Student: The target is an ABM domain-containing protein from Hymenobacter metallicola: MDSSHVQVARVVVNATKLDQYRAALKEQVETSMRIEPGVLLLYAVADKKNLTHITLMERYASEAARQAHMKAPHFLKYRATVKEMVQSVVLVETTPIVLEAKPQRSGKF

The starting design is a 93-residue minibinder: SEEEFERILKELAERLKKKLKEEGLEQFANDVASIPKYLAEPEKGKDPKDVLELVLILVELLLENDEEGKPEDKEKVYEIAKELVEEAIEEVQ

Predicted structure:
């Protein structure tokens, strides 16, 4: 295992706030990927059968990078913004089994 | 004005950094000061009092997320931030 840190977050969002939550999440993720070199990957996906159930996969360069992200002002503002939009957040610490990805062209999914 | 308010937020950031260093709380100084610096642009045009109160909310969240600081030091950081935010609110009124 290298020093990478991988965390999973499972979020349940109030259905009436879903569009607002997704916009706030997108802004936070895009900012993090732009300005935090220690944030290596942030993927957010919704369950197709229930769009209010969102899973995030997070990869940090180190525990120190994860801590820096958790205290970054744009992340704290995101937390304050979405506090009343979410019903639950479950954080799962993980031990990587394999971490592989192919290079991709820039673009939206 | 929005330019004057932006200057007040940046000055608040410097006052927070200086005061925390003076009180032996340097481990928090950069993180806490980064909050009003960050808010100067995205909160432009909003009610100055609300934005300054948001600074204190974000300081509290930062302290909740900090895993290394002692509770008594965090309490001091919060009280310093509250005092300086309240002074800044008076300046915009």
């Amino acid at each position: 295992m290298d020093s990478s840190h991988v965390q999973v977050a499972r979020v349940v969002v109030n259905a009436t706030k879903l569009d607002q939550y997704r916009a706030a999440l997108k802004e936070q993720v895009e900012t993090s990927m732009r300005i935090e070199p220690g944030v290596l990957l942030l993927y957010a996906v919704a369950d197709k059968k229930n769009l209010t159930h969102i899973t995030l996969m997070e990869r940090y360069a180190s525990e120190a990078a994860r801590q820096a992200h958790m205290k970054a002002p744009h992340f704290l503002k995101y937390r304050a913004t979405v506090k009343e939009m979410v019903q639950s957040v479950v954080l799962v610490e993980t031990t990587p089994i394999v971490l592989e990805a192919k290079p991709q062209r820039s673009g939206k999914f | 004005s929005e330019e004057e308010f932006e200057r007040i937020l940046k000055e608040l950031a410097e006052r927070l950094k200086k005061k925390l260093k003076e009180e032996g709380l340097e481990q928090f100084a950069n993180d806490v000061a980064s909050i009003p610096k960050y808010l100067a642009e995205p909160e432009k045009g909003k009610d100055p009092k609300d934005v300054l109160e948001l600074v204190l909310i974000l300081v509290e969240l930062l302290l909740e997320n900090d895993e290394e600081g002692k509770p008594e030091d965090k309490e001091k950081v919060y009280e310093i931030a509250k005092e300086l935010v309240e002074e800044a609110i008076e300046e915009v009124q």

Where do they meet?

Tutor: On a helical patch of the target. Its Met70, Pro73, Leu76 and Ala80 offer nonpolar surface, among the positively charged Arg66, Lys71, Lys77, Arg79 and Lys83. The binder faces it with helices 2 and 3 and their adjoining loops. All structures and binding effects here come from prediction, not laboratory measurement.

Student: What does changing the binder's asparagine 65 to alanine do?

Tutor: Asn65, in helix 3, rests against the target's Met70 and hydrogen-bonds to its backbone and to Arg79. The replacement is a predicted gain and becomes the incumbent, the best design so far. Ala65 keeps only the nonpolar contact with Met70. Perhaps those hydrogen bonds do not repay the cost of stripping water from an amide, and alanine also favors a helix.

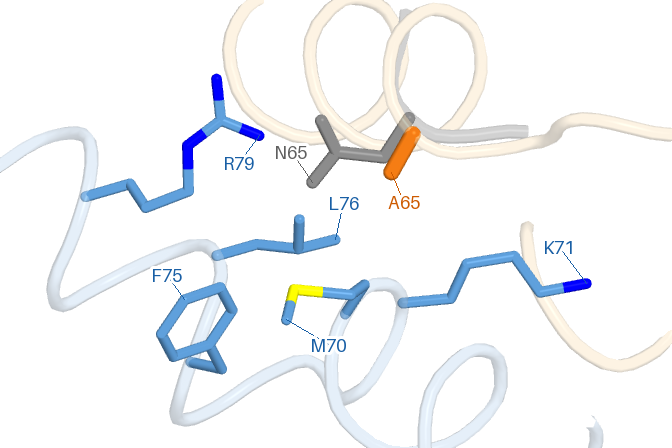
Asparagine 65 to alanine near the target's Met70 and Arg79, with the old side chain gray, the new one orange and target residues blue. The close-ups each come from a single predicted structure, whose polar contacts are dashed; the discussion ignores those that don't recur across predictions.

Student: And tyrosine 38 to valine, with glutamate 43 to lysine?

Tutor: Tyr38, in helix 2, lies against the target's Pro73, His74 and Lys77, while the loop residue Glu43 forms a salt bridge with Lys77. Together the replacements bring a large predicted loss. The variant cannot be placed reliably, so its contacts are unknown. Removing the ring and putting a positive charge near Lys77 could both contribute.

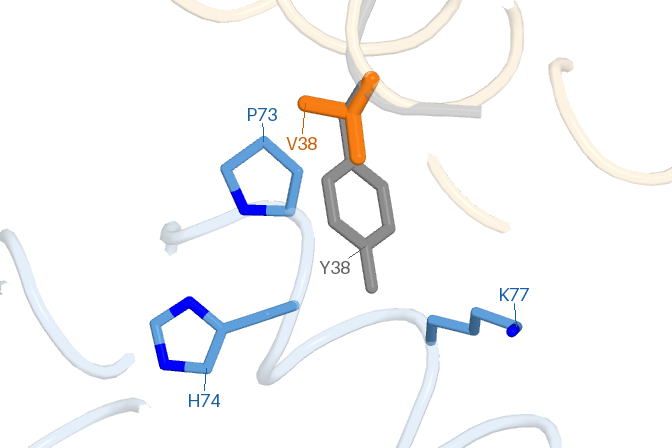
Tyrosine 38 to valine beside the target's Pro73, His74 and Lys77, with the variant superimposed on the earlier design's pose.

Student: What about leucine 61 to arginine, with glutamate 67 to aspartate?

Tutor: Leu61, in helix 3, contacts the target's Arg79 and Ala80. Glu67, in the following loop, bridges to Arg66 and hydrogen-bonds to Gln67, though it sits near the target's Glu63. This pair is predicted to destabilize the complex greatly. Arg61 approaches the similarly charged Lys83, the shorter Asp67 misses Arg66, and the binder's Glu64 loses a salt bridge with Arg79. Poorer charge matching seems likely, but neither replacement can be singled out.

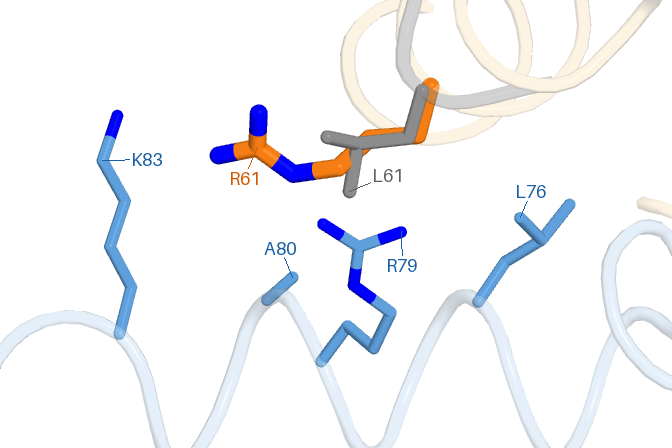
Leucine 61 to arginine near the target's Leu76, Arg79, Ala80 and Lys83.

Student: Proline 48 to isoleucine, with isoleucine 57 to glutamate?

Tutor: Both are in helix 3. Pro48 has no consistent target contact, and Ile57 only grazes Ala80. The variant is expected to enhance affinity and becomes the incumbent, retaining Ala65. Glu57 forms a salt bridge with the target's Lys83, the binder's Ile35 gains contact with Leu76, and Ile48 stays off the interface. The new charge pair is a plausible cause, though an effect of position 48 on the fold cannot be excluded.

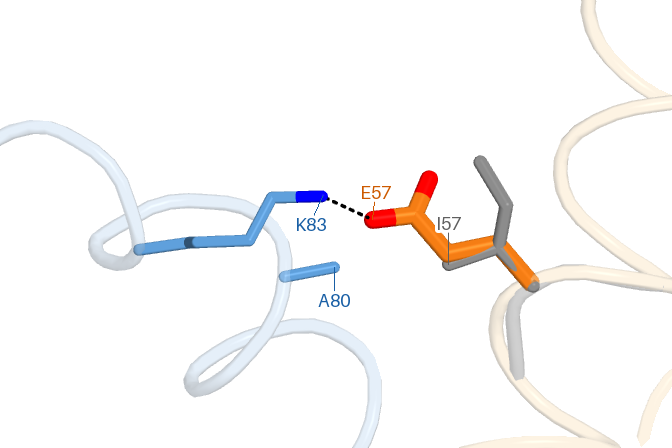
Isoleucine 57 to glutamate beside the target's Ala80 and Lys83.

Student: How does alanine 65 to aspartate fare?

Tutor: Ala65 touches the target's Met70. Aspartate here is predicted to weaken binding, although it keeps that contact and adds a salt bridge with Arg79. Since alanine outperforms both asparagine and aspartate, this spot seems to suit a small, helix-friendly side chain more than a polar one.

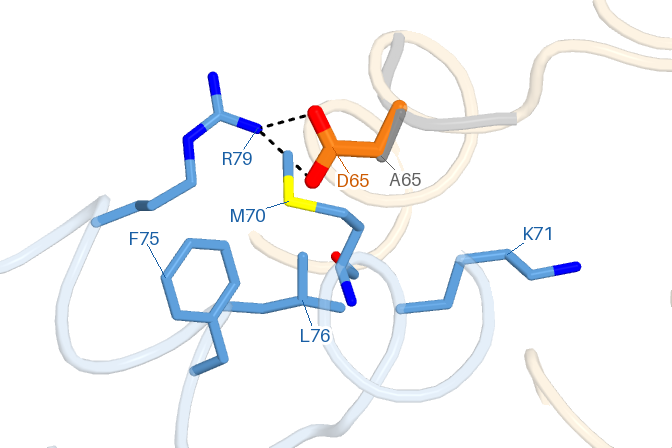
Alanine 65 to aspartate near the target's Met70, Leu76 and Arg79.

Student: And leucine 61 to methionine?

Tutor: Leu61 sits against the target's Arg79 and Ala80. The methionine variant is a poorer predicted binder. Met61 keeps those neighbors and reaches Leu76, but the binder's Glu64 loses its bridge to Arg79. That also happens in the variant containing Arg61, so a longer side chain may disturb the pairing.

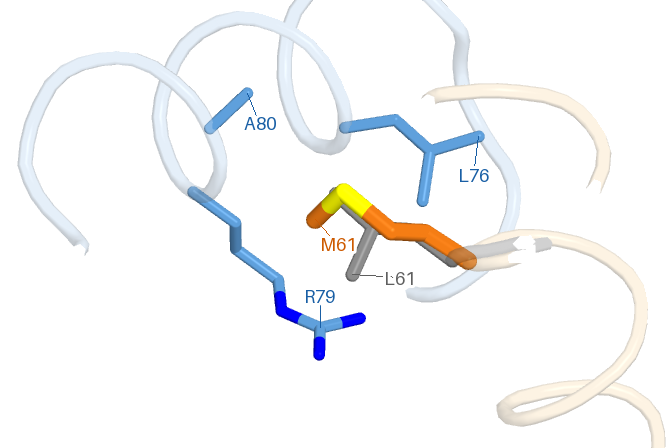
Leucine 61 to methionine near the target's Leu76, Arg79 and Ala80.

Student: What happens with leucine 39 to serine?

Tutor: Leu39, in helix 2, just brushes the target's Lys77. The result is a large predicted loss. Ser39 makes no lasting contact, and elsewhere the binder's Ile35 loses Leu76 while its Leu58 loses Lys77. I infer that leucine supports the binder's own packing, holding other residues in position.

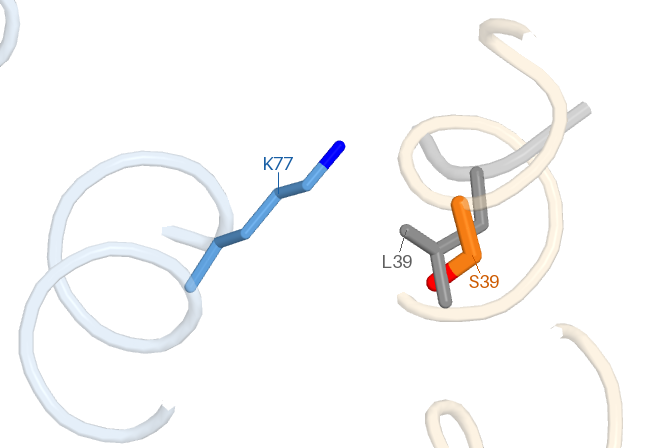
Leucine 39 to serine near the target's Lys77.

Student: Glutamate 43 to isoleucine?

Tutor: Glu43 pairs with the target's Lys77. Replacing it is expected to reduce affinity. Ile43 finds no stable partner, so the missing charge attraction probably explains the result, consistent with the earlier variant containing Lys43.

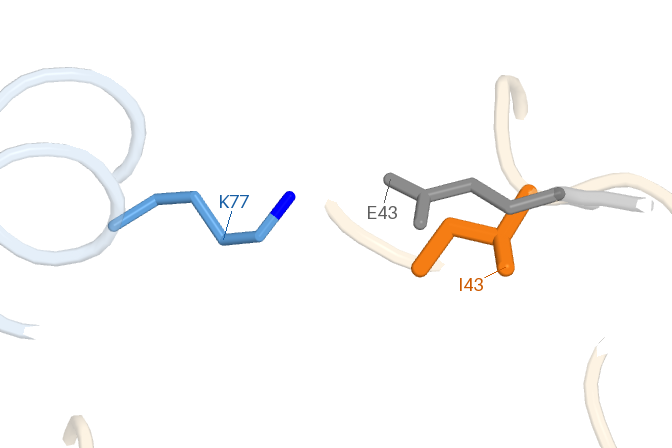
Glutamate 43 to isoleucine near the target's Lys77.

Student: And leucine 39 to tryptophan?

Tutor: Again, Leu39 has only a marginal contact with the target's Lys77. Tryptophan is a predicted loss, though a smaller one than serine, and makes no persistent target contact. The position seems to need nonpolar bulk of about leucine's size and shape.

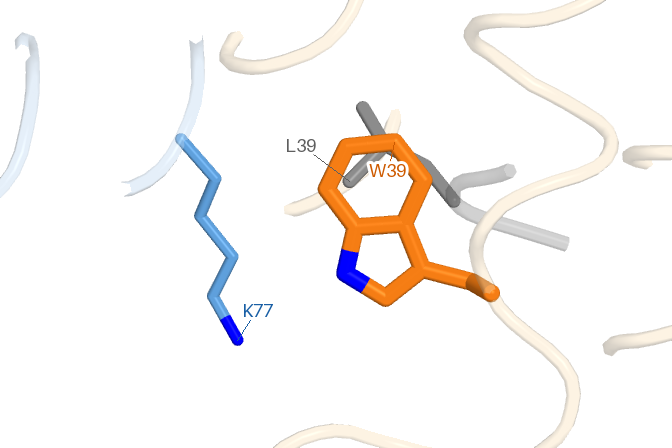
Leucine 39 to tryptophan near the target's Lys77.

Student: What about aspartate 31 to glutamate?

Tutor: Asp31, in helix 2, forms a salt bridge with the target's Lys71. Predicted binding is essentially unchanged, so the incumbent stays. Glu31 preserves the bridge and also lies along the lysine, suggesting that either acid can reach this flexible partner.

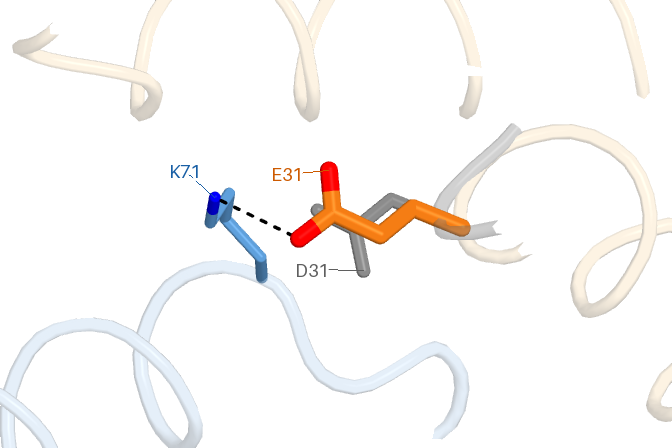
Aspartate 31 to glutamate beside the target's Lys71.

Student: Glutamate 41 to lysine, with leucine 62 to tyrosine?

Tutor: Glu41, in a loop, has no regular target contact, while Leu62, in helix 3, touches Lys71 and Leu76. The pair is predicted to be neutral and is not kept. Lys41 stays clear of the target, and Tyr62 retains only Lys71. The binder also loses its Asp31 bridge to Lys71 and its Ile35 contact with Leu76. The contacts do not explain why this costs so little.

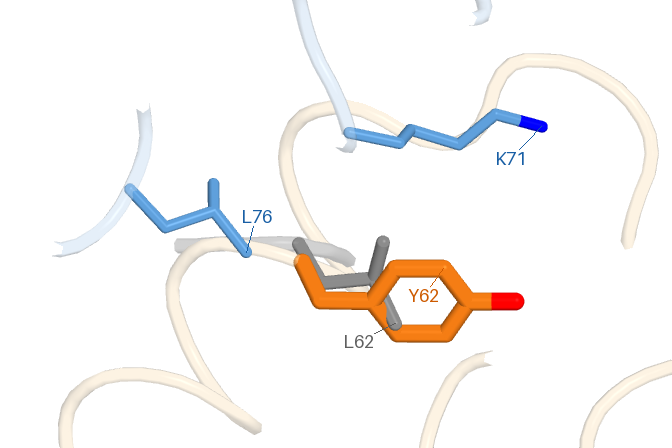
Leucine 62 to tyrosine near the target's Lys71 and Leu76.

Student: And proline 42 to valine, with leucine 62 to tyrosine?

Tutor: Pro42 is a loop residue with no settled target contact, and Leu62 meets Lys71 and Leu76. Expected affinity stays about level, leaving the incumbent in place. Val42 now touches the target's Lys77, while Tyr62 gives up Leu76 and the same Asp31 and Ile35 contacts disappear. Gains and losses might offset each other.

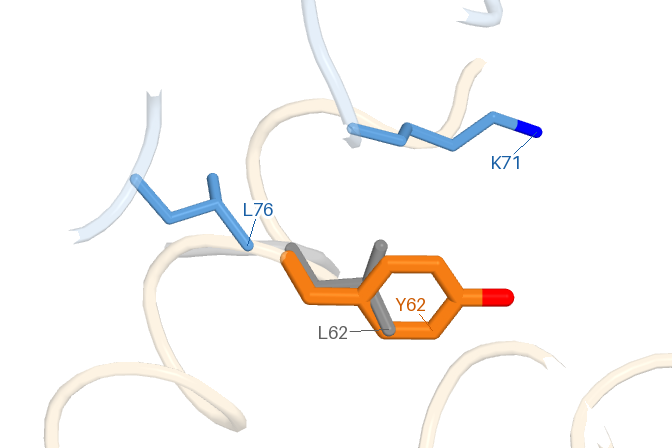
Leucine 62 to tyrosine, in the variant containing Val42, beside the target's Lys71 and Leu76.

Student: How about glutamate 64 to tyrosine, with aspartate 66 to valine?

Tutor: Glu64, in helix 3, bridges to the target's Arg79, and Asp66, in the next loop, bridges to Lys71. The variant is predicted to destabilize the complex. Tyr64 holds no target contact, and Val66 merely leans on Lys71. Lost charge pairing is the likely reason, though each replacement's share is unknown.

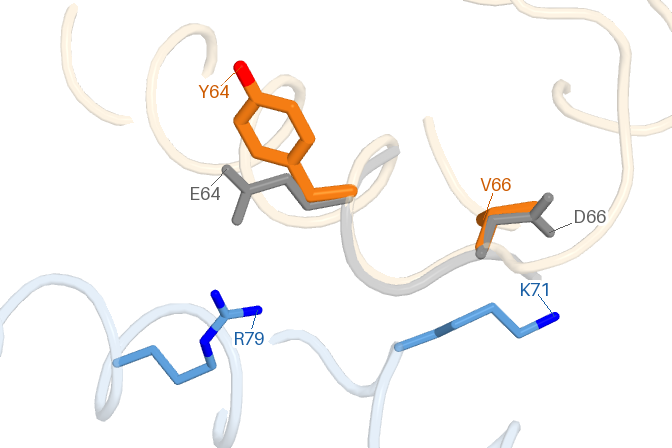
Glutamate 64 to tyrosine and aspartate 66 to valine near the target's Arg79 and Lys71.

Student: Tyrosine 38 to glutamate?

Tutor: Tyr38 covers the target's Pro73, His74 and Lys77. Glutamate makes a poorer predicted binder. It keeps Pro73 and His74 but forms no bridge with Lys77, which the binder's Leu39 now contacts more fully. Together with the variant containing Val38, this suggests that a broad ring suits this surface.

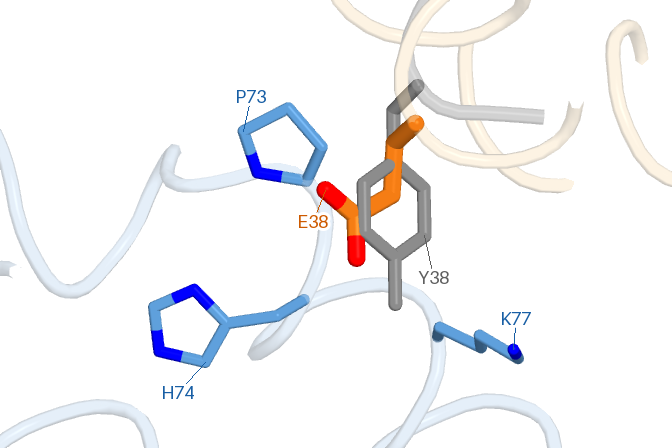
Tyrosine 38 to glutamate beside the target's Pro73, His74 and Lys77.

Student: What does proline 36 to alanine do?

Tutor: Pro36 is in helix 2, with no sustained target contact. Predicted affinity hardly moves, and the incumbent stands. Ala36 also stays off the interface, so any relief from removing a helical proline apparently does not carry over to binding.

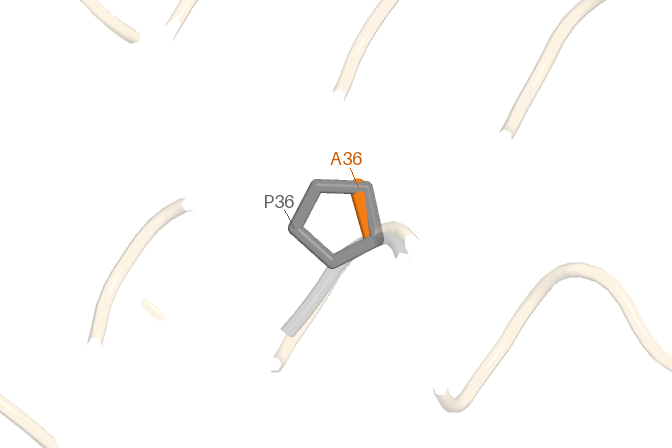
Proline 36 to alanine, with no target residue near enough to be drawn.

Student: Glutamate 57 to isoleucine, with glutamate 67 to tyrosine?

Tutor: Glu57 pairs with the target's Lys83. Glu67, near the target's Glu63, bridges to Arg66 and hydrogen-bonds to Gln67. The combination is predicted to weaken binding. Ile57 only skims Ala80, and Tyr67 scarcely reaches Gln67. Losing the salt bridges probably outweighs any relief from repulsion by Glu63, but the replacements' effects cannot be separated.

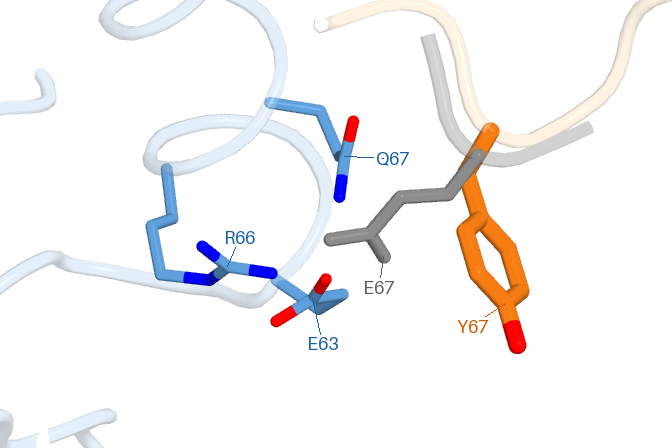
Glutamate 67 to tyrosine near the target's Glu63, Arg66 and Gln67.

Student: And lysine 21 to glutamate, with leucine 62 to tyrosine?

Tutor: Lys21, in helix 1, is off the interface, while Leu62 contacts the target's Lys71 and Leu76. There is no clear predicted change, so neither is kept. Glu21 finds no target partner, Tyr62 keeps only Lys71, and the binder's Asp31 again loses its bridge, though Ile35 holds on to Leu76.

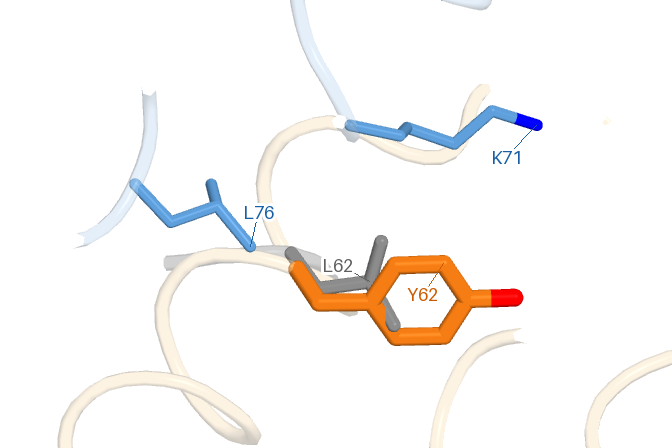
Leucine 62 to tyrosine, in the variant containing Glu21, near the target's Lys71 and Leu76.

Student: What about aspartate 50 to glutamate, with leucine 62 to tyrosine?

Tutor: Asp50, in helix 3, does not engage the target, and Leu62 rests against Lys71 and Leu76. Predicted binding again matches the incumbent's, which stays. Glu50 makes no contact, Tyr62 drops Leu76, and the binder's Asp31 and Ile35 lose Lys71 and Leu76, respectively. With such different companions giving the same outcome, tyrosine appears tolerated and the Asp31 bridge may be dispensable alongside it.

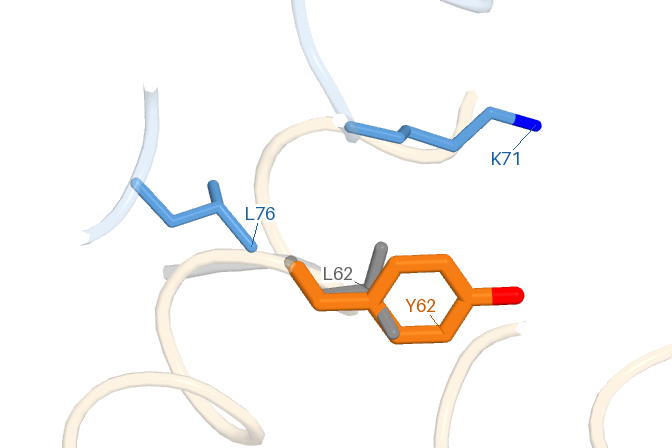
Leucine 62 to tyrosine, in the variant containing Glu50, beside the target's Lys71 and Leu76.

Student: Which design is best overall?

Tutor: The one carrying asparagine 65 to alanine, proline 48 to isoleucine and isoleucine 57 to glutamate. It is a better predicted binder than the start, with a confidently modelled interface: SEEEFERILKELAERLKKKLKEEGLEQFANDVASIPKYLAEPEKGKDIKDVLELVLELVELLLEADEEGKPEDKEKVYEIAKELVEEAIEEVQ

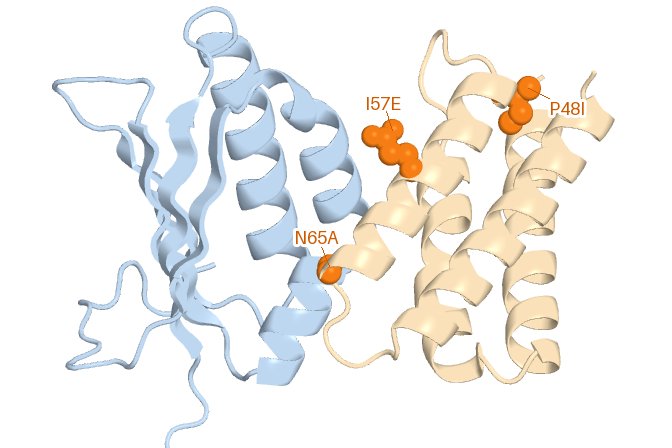
The final complex, with the target pale blue, the binder pale orange and side chains that differ from the start as orange spheres.

Student: So what does this target want from a binder?

Tutor: The predictions favor a nonpolar center ringed by acids. In the center, the binder's Ile35, Leu58, Leu61 and Leu62 cover the target around Leu76 and Ala80, with tyrosine tolerated at 62. Tyr38 lays its ring over Pro73 and His74, little Ala65 meets Met70, and Leu39 seems to brace the arrangement.

Around the rim, the binder's Glu43 pairs with the target's Lys77, Glu57 with Lys83, Glu64 with Arg79, Glu67 with Arg66, and both Asp66 and either acid at 31 with Lys71. Among these, only Glu43 is shown to matter by a replacement made alone.

The predictions argue against stripping that acidic rim, placing positive charges near the target's lysines, lengthening Leu61, or making Leu39 much smaller or larger. They also disfavor acids at 38 and 65, where a snug fit appears to count for more than a nearby opposite charge.